# Side-chain swaps in a minibinder for a Faecalibacterium Fic protein

The target is a Fic family protein from Faecalibacterium.

Target sequence: MEPAEPSCDGAQTDLLSYCTVPRIRQEIAAFLGIKTASYAIRQYVLPLVETSKLKMTIPDRPGSPRQTYYKARVFGQSKITACQSYWTGRLFA

Starting binder: SRQEMKDRILEILESRIQSREEIIDFIEDNIDESDAEGRAIIAALRAAIAILESIETYIHENL

In silico complex, binder last:
Amino acid sequence: MEPAEPSCDGAQTDLLSYCTVPRIRQEIAAFLGIKTASYAIRQYVLPLVETSKLKMTIPDRPGSPRQTYYKARVFGQSKITACQSYWTGRLFA
Amino acid sequence: SRQEMKDRILEILESRIQSREEIIDFIEDNIDESDAEGRAIIAALRAAIAILESIETYIHENL
């Protein structure tokens, strides 16, 4: 697996943080270091959409060429909780 | 090279997937749920996309 994420800045960088603004498939694939956007989305983004950590701007047309993906909001707490989970999961060093 | 040929095949697959998604998007803007012929065309396009995606995945995981 390519750890392209480390080159994107610091230990806390991850796909959820990158998607705090809506991102198109090509941007997400480039962030992950993967040339094939459709594959990158299926492998890394759709599981996060399925677990409600990312959302689509056009949910009724998941394959739309205009689709973007953004970090799900929960009033007050969502990003803090997700960030803590990653930290306590450790690892990855 | 073998890697260049793999990259070119993947580029073609991505292009075919994207063009079919654009056609689906266009048809969905122009039909409603009562248009059985339009829905059948969309279903055929989605089936083709699934095949293209499975080939793409195979190449990534085995080649």

Every structure and binding outcome here is a computer prediction, not a measurement.

## Around target T36, R42 and R61

The first variant makes the swaps L10V and Q18Y in the binder's first helix, where L10 rests against target T36 and Q18 grazes target Q26. Would they tighten or loosen the grip?

Prediction: Loosen it, greatly. No reliable bound structure emerges. The shorter valine may fall short of T36, but either swap could be responsible. The starting design remains the parent, the best design so far.

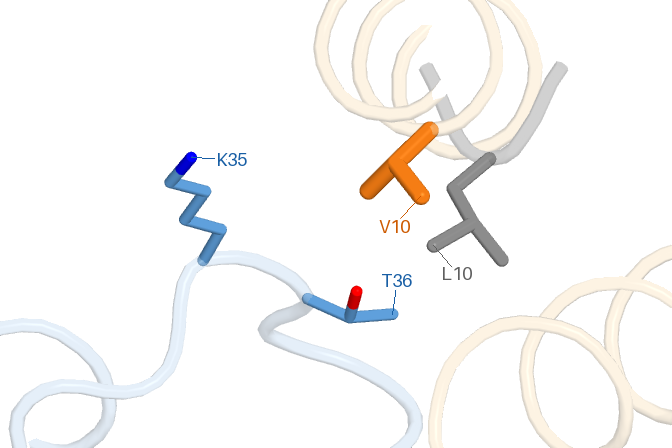
L10V beside target K35 and T36, with the old side chain gray, the new one orange and target residues blue. The close-ups each come from a single predicted structure, whose polar contacts are dashed; a bond that most other predictions lack is treated as absent in the text.

Binder E28 forms a salt bridge with target R61, while T57 touches target Y39 and hydrogen-bonds to target R42. Do E28Q and T57D make a weaker binder?

Prediction: No, a stronger one. Q28 loses its salt bridge but stays against R61, and D57 gains one with R42. Binder D29 also picks up target R66. The new charge pairs plausibly outweigh the lost one, and both swaps carry forward.

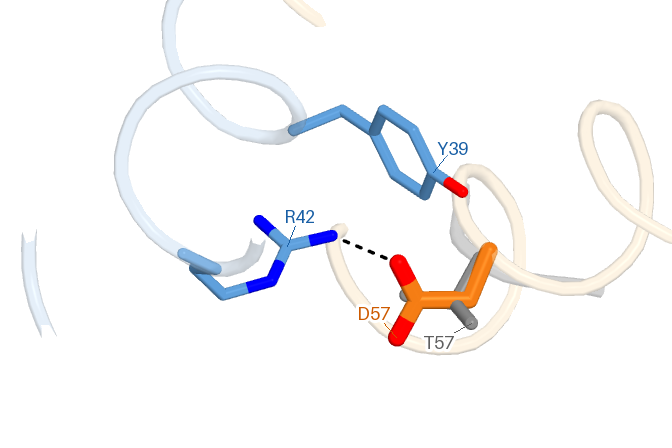
T57D with target Y39 and R42.

## Along target K35 to Y39

Binder E14 nestles against target T36, A37 and S38, hydrogen-bonding to the backbone there, and E21 lies against target G63 and P65. True or false: with E14K and E21Q, binding about equals the parent's?

Prediction: False; it is far worse, with no convincing complex. Glutamate can accept hydrogen bonds from backbone amides and lysine cannot, which may be the problem.

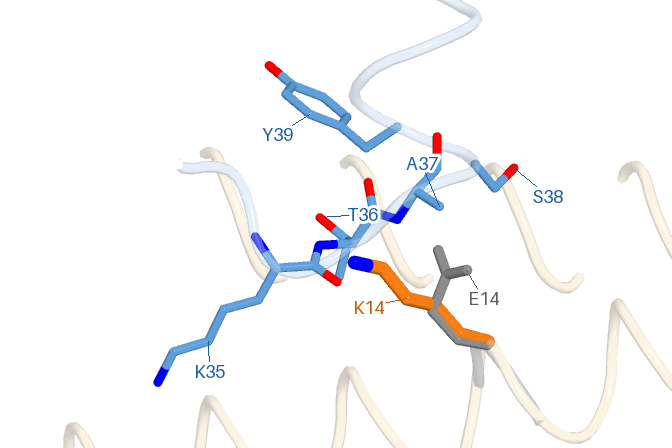
E14K laid onto the parent's pose, by target K35 through Y39.

Next, E14Q changes that same backbone-binding glutamate, and I17V trims a residue that just brushes target S38. Gain, loss or wash?

Prediction: A large loss. The variant finds no dependable binding position. Glutamine keeps glutamate's shape, so the charge may matter, although I17V could contribute.

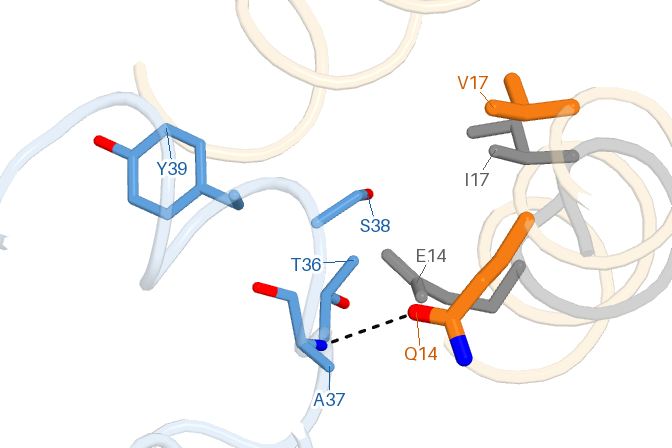
E14Q and I17V near target T36 through Y39.

Binder D7 pairs with target K35, E22 touches target P65, Q28 meets target R61, and H60 contacts target T36 and Y39. Does a variant with D7V, E22A, Q28V and H60I bind better or worse than the parent?

Prediction: Much worse. Its placement is uncertain. Making these polar side chains nonpolar probably strips away too many interactions at once.

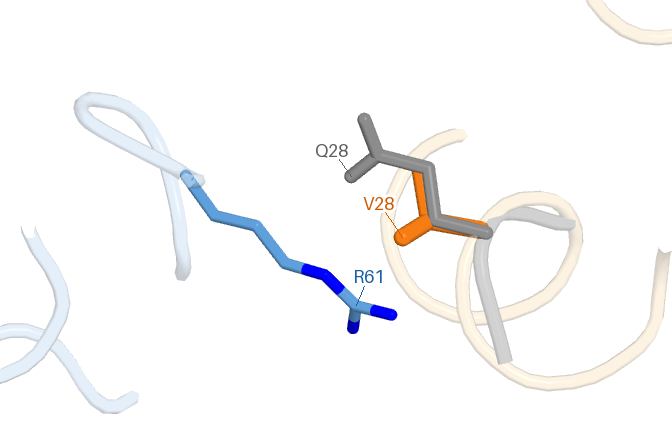
Q28V laid onto the parent's pose, beside target R61.

E14K returns, this time with E56R. Binder E14 holds the backbone at target A37 and S38, while E56 touches target T36 and Y39 and pairs with target R42. Would this variant lose grip?

Prediction: Yes, badly, and no credible complex forms. Besides disturbing position 14, it likely puts a positive charge beside positive R42.

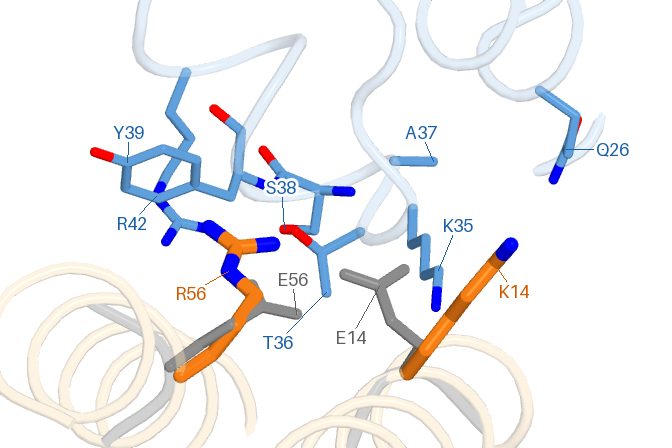
E14K and E56R laid onto the parent's pose, with target residues including T36, S38, Y39 and R42.

## Target Y86, W87 and the R61 loop

On the binder's second helix, A50 has no lasting target contact and E53 forms a salt bridge with target R42. Would A50S and E53F tighten or loosen the grip?

Prediction: Tighten it. F53 lies against target R42, Y86 and W87, S50 grazes Y86, and binder E21 gains a hydrogen bond to Y86. A ring probably suits this aromatic patch better than a charge does, though the swaps aren't tested separately. Both are kept.

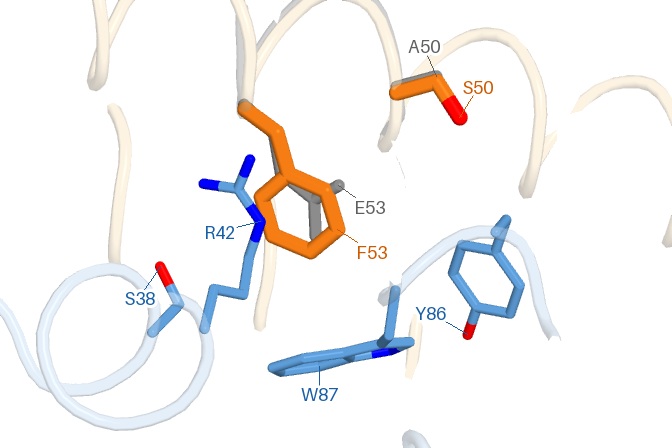
E53F and A50S near target S38, R42, Y86 and W87, with the old binder laid onto the new pose.

Binder D25 pairs with target R61 and R66 and touches target P65, while binder Q3, I12 and E33 make no sustained contact. Do Q3E, I12R, D25E and E33P weaken binding?

Prediction: No, they strengthen it. E25 keeps R61 and P65 but trades R66 for a hydrogen bond to target S64, and binder Q28 gains one to R61. The longer acid may fit this loop better, though the other swaps could help indirectly. This variant becomes the parent.

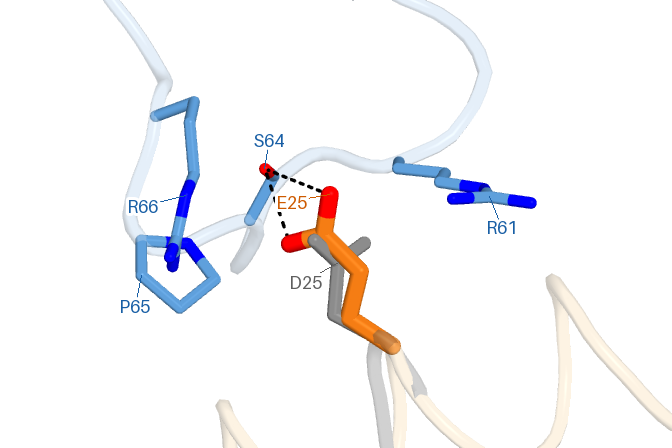
D25E among target R61, S64, P65 and R66.

Binder E22 contacts target P65 and R66, Q28 bonds to target R61, R46 leans on target Y86, and F53 covers the aromatic patch. True or false: E22D, Q28E, R46K and F53L together leave binding about level?

Prediction: False; it gets worse. E28 regains its salt bridge and K46 keeps Y86, but L53 misses Y86, D22 loses R66, and binder E56 lets go of target S38 and R42. Shorter reach at 22 and 53 is a plausible cause.

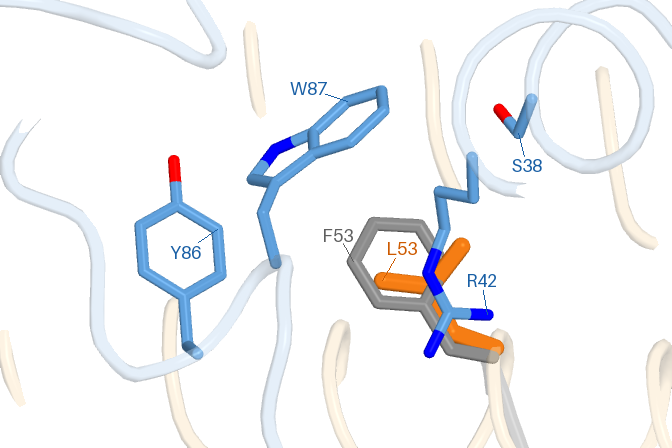
F53L with target S38, R42, Y86 and W87.

Binder D7, E25 and E61 form salt bridges with target K35, R61 and R90 respectively, and F53 sits against target R42, Y86 and W87. Are D7P, E25K, F53Y and E61G a gain, a loss or a wash?

Prediction: A heavy loss, leaving no trustworthy structure. Those acids are gone, and proline and glycine tend to destabilize helices, so this says little about tyrosine itself.

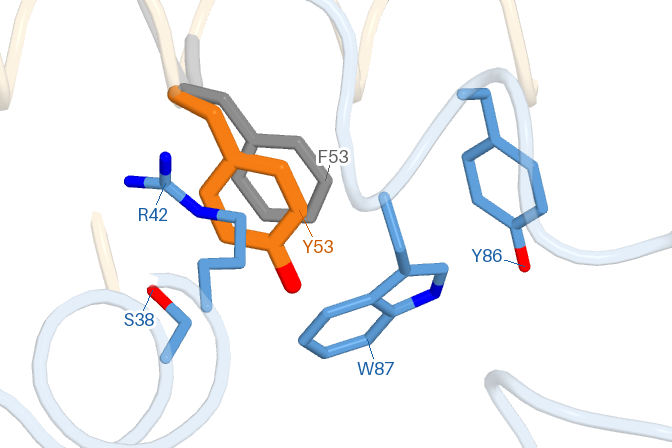
F53Y laid onto the parent's pose, by target S38, R42, Y86 and W87.

Binder S50 skims target Y86, while H60 hydrogen-bonds to target T36 and rests on target Y39. Would a variant with S50E and H60A hold the target more or less tightly than the parent?

Prediction: Less tightly. A60 still touches Y39 but loses the T36 bond, and E50 only grazes Y86. The missing bond may explain the drop, as might an acid beside the aromatic patch.

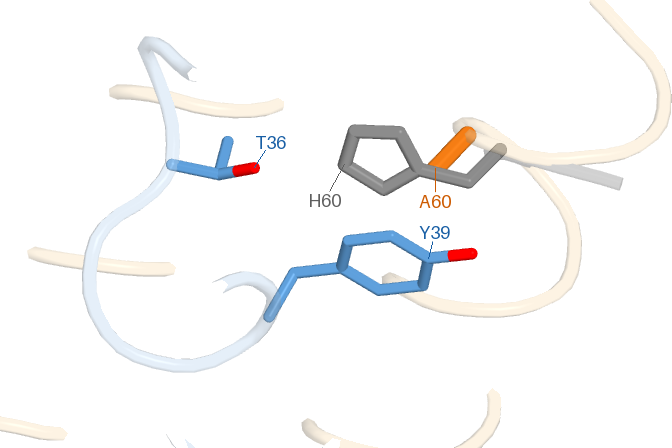
H60A beside target T36 and Y39.

Binder E21 now touches target G63, P65 and Y86 and hydrogen-bonds to target Y86 and W87. Binder Y58 has no regular partner. Would E21D with Y58F lose grip?

Prediction: Yes, a great deal. D21 retains only G63, and F58 makes no lasting contact. Aspartate keeps the charge but is one carbon shorter, so lost reach is the likeliest explanation.

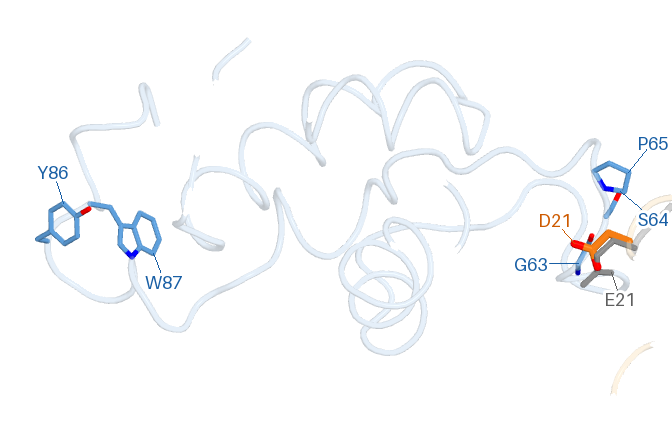
E21D with target G63, S64, P65, Y86 and W87.

## Target arginines R42, R61 and R90

Binder Q28 hydrogen-bonds to target R61, while E56 bonds to target S38 and pairs with target R42. Would Q28E and E56Q tighten or loosen the grip?

Prediction: Neither, likely. E28 gains a salt bridge to R61 as binder E25 loses its own. Q56 replaces its charge pair with a hydrogen bond to R42, keeps S38 and adds target T36 and Y39. These trades seem to cancel, and the parent stays.

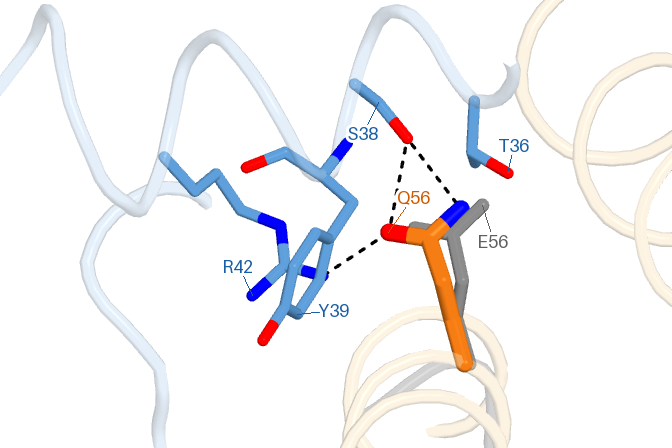
E56Q among target T36, S38, Y39 and R42.

Q28Y and E56W put rings at those same positions, replacing polar partners of target R61, S38 and R42. Is this a weaker binder?

Prediction: Yes, far weaker, with no well-defined complex. The bulky rings may crowd sites that suit slimmer polar side chains.

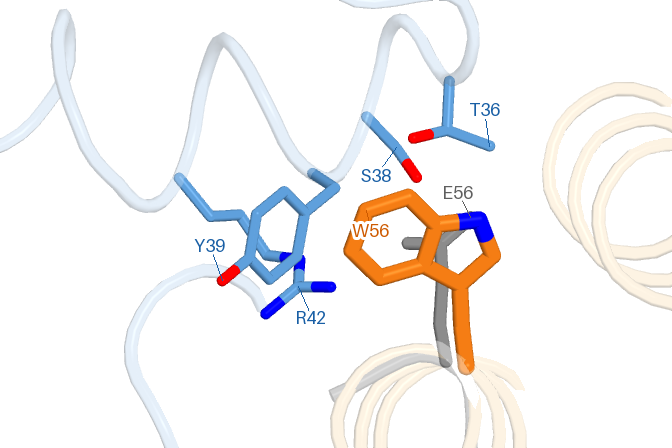
E56W laid onto the parent's pose, by target T36, S38, Y39 and R42.

Binder E14 hydrogen-bonds to target S38, and E61 pairs with target R90. True or false: a variant with E14R and E61R binds about as well as the parent?

Prediction: False; it binds far worse and cannot be placed reliably. Arginine is a poor substitute for a hydrogen-bond acceptor at 14, and at 61 it probably repels target R90.

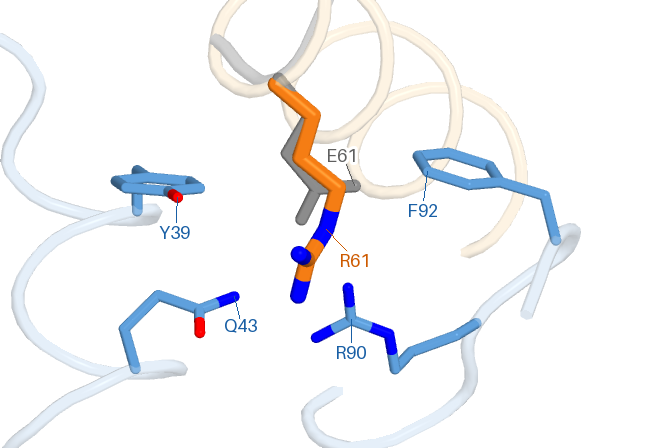
E61R laid onto the parent's pose, near target Y39, Q43, R90 and F92.

Binder Q28 bonds to target R61, and S50 lightly touches target Y86. Are Q28Y and S50D a gain, a loss or a wash?

Prediction: A large loss. Y28 lies against R61 without the hydrogen bond, and D50 slips away from Y86. These modest contact changes don't fully explain so large a drop.

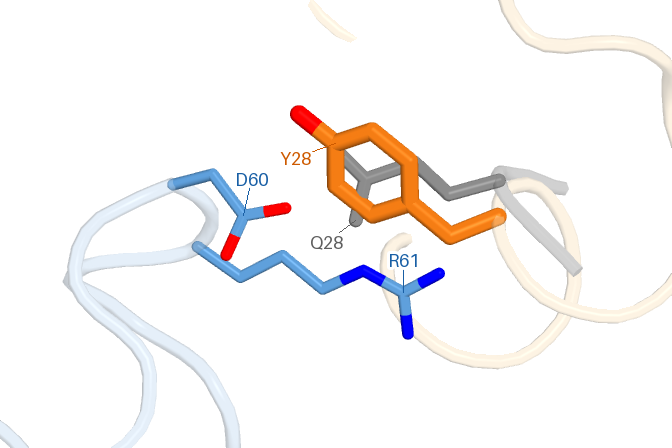
Q28Y beside target D60 and R61.

## The whole interface

The best design carries Q3E, I12R, D25E, E28Q, E33P, A50S, E53F and T57D. It is predicted to bind far better than the starting design, through a confidently modelled interface.

Final binder: SREEMKDRILERLESRIQSREEIIEFIQDNIDPSDAEGRAIIAALRAAISILFSIEDYIHENL

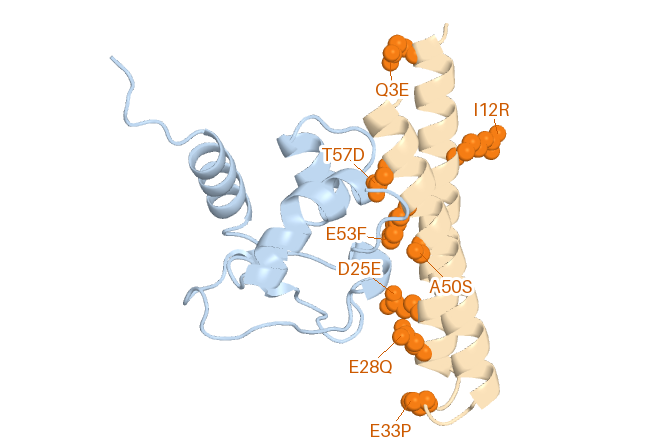
The final complex, with the target pale blue, the binder pale orange and side chains that differ from the start as orange spheres.

The predictions favor acids facing the target's positive residues: binder D7 at target K35, E22 at target R66, E25 and D29 at target R61, E56 and D57 at target R42, and E61 at target R90. Positions 28 and 56 appear to accept either glutamate or glutamine, at least in the combinations tried.

They also favor glutamate at 14 and 21, hydrogen-bonding to target S38 and to target Y86 and W87 respectively. Phenylalanine at 53 suits the aromatic patch, and histidine at 60 supplies a bond to target T36.

They disfavor replacing E14, reversing interface acids to positive charges, shortening side chains at 10, 21 or 22, adding rings at 28 or 56, and placing acids at 50. Every variant combines swaps, so each of these preferences is an inference.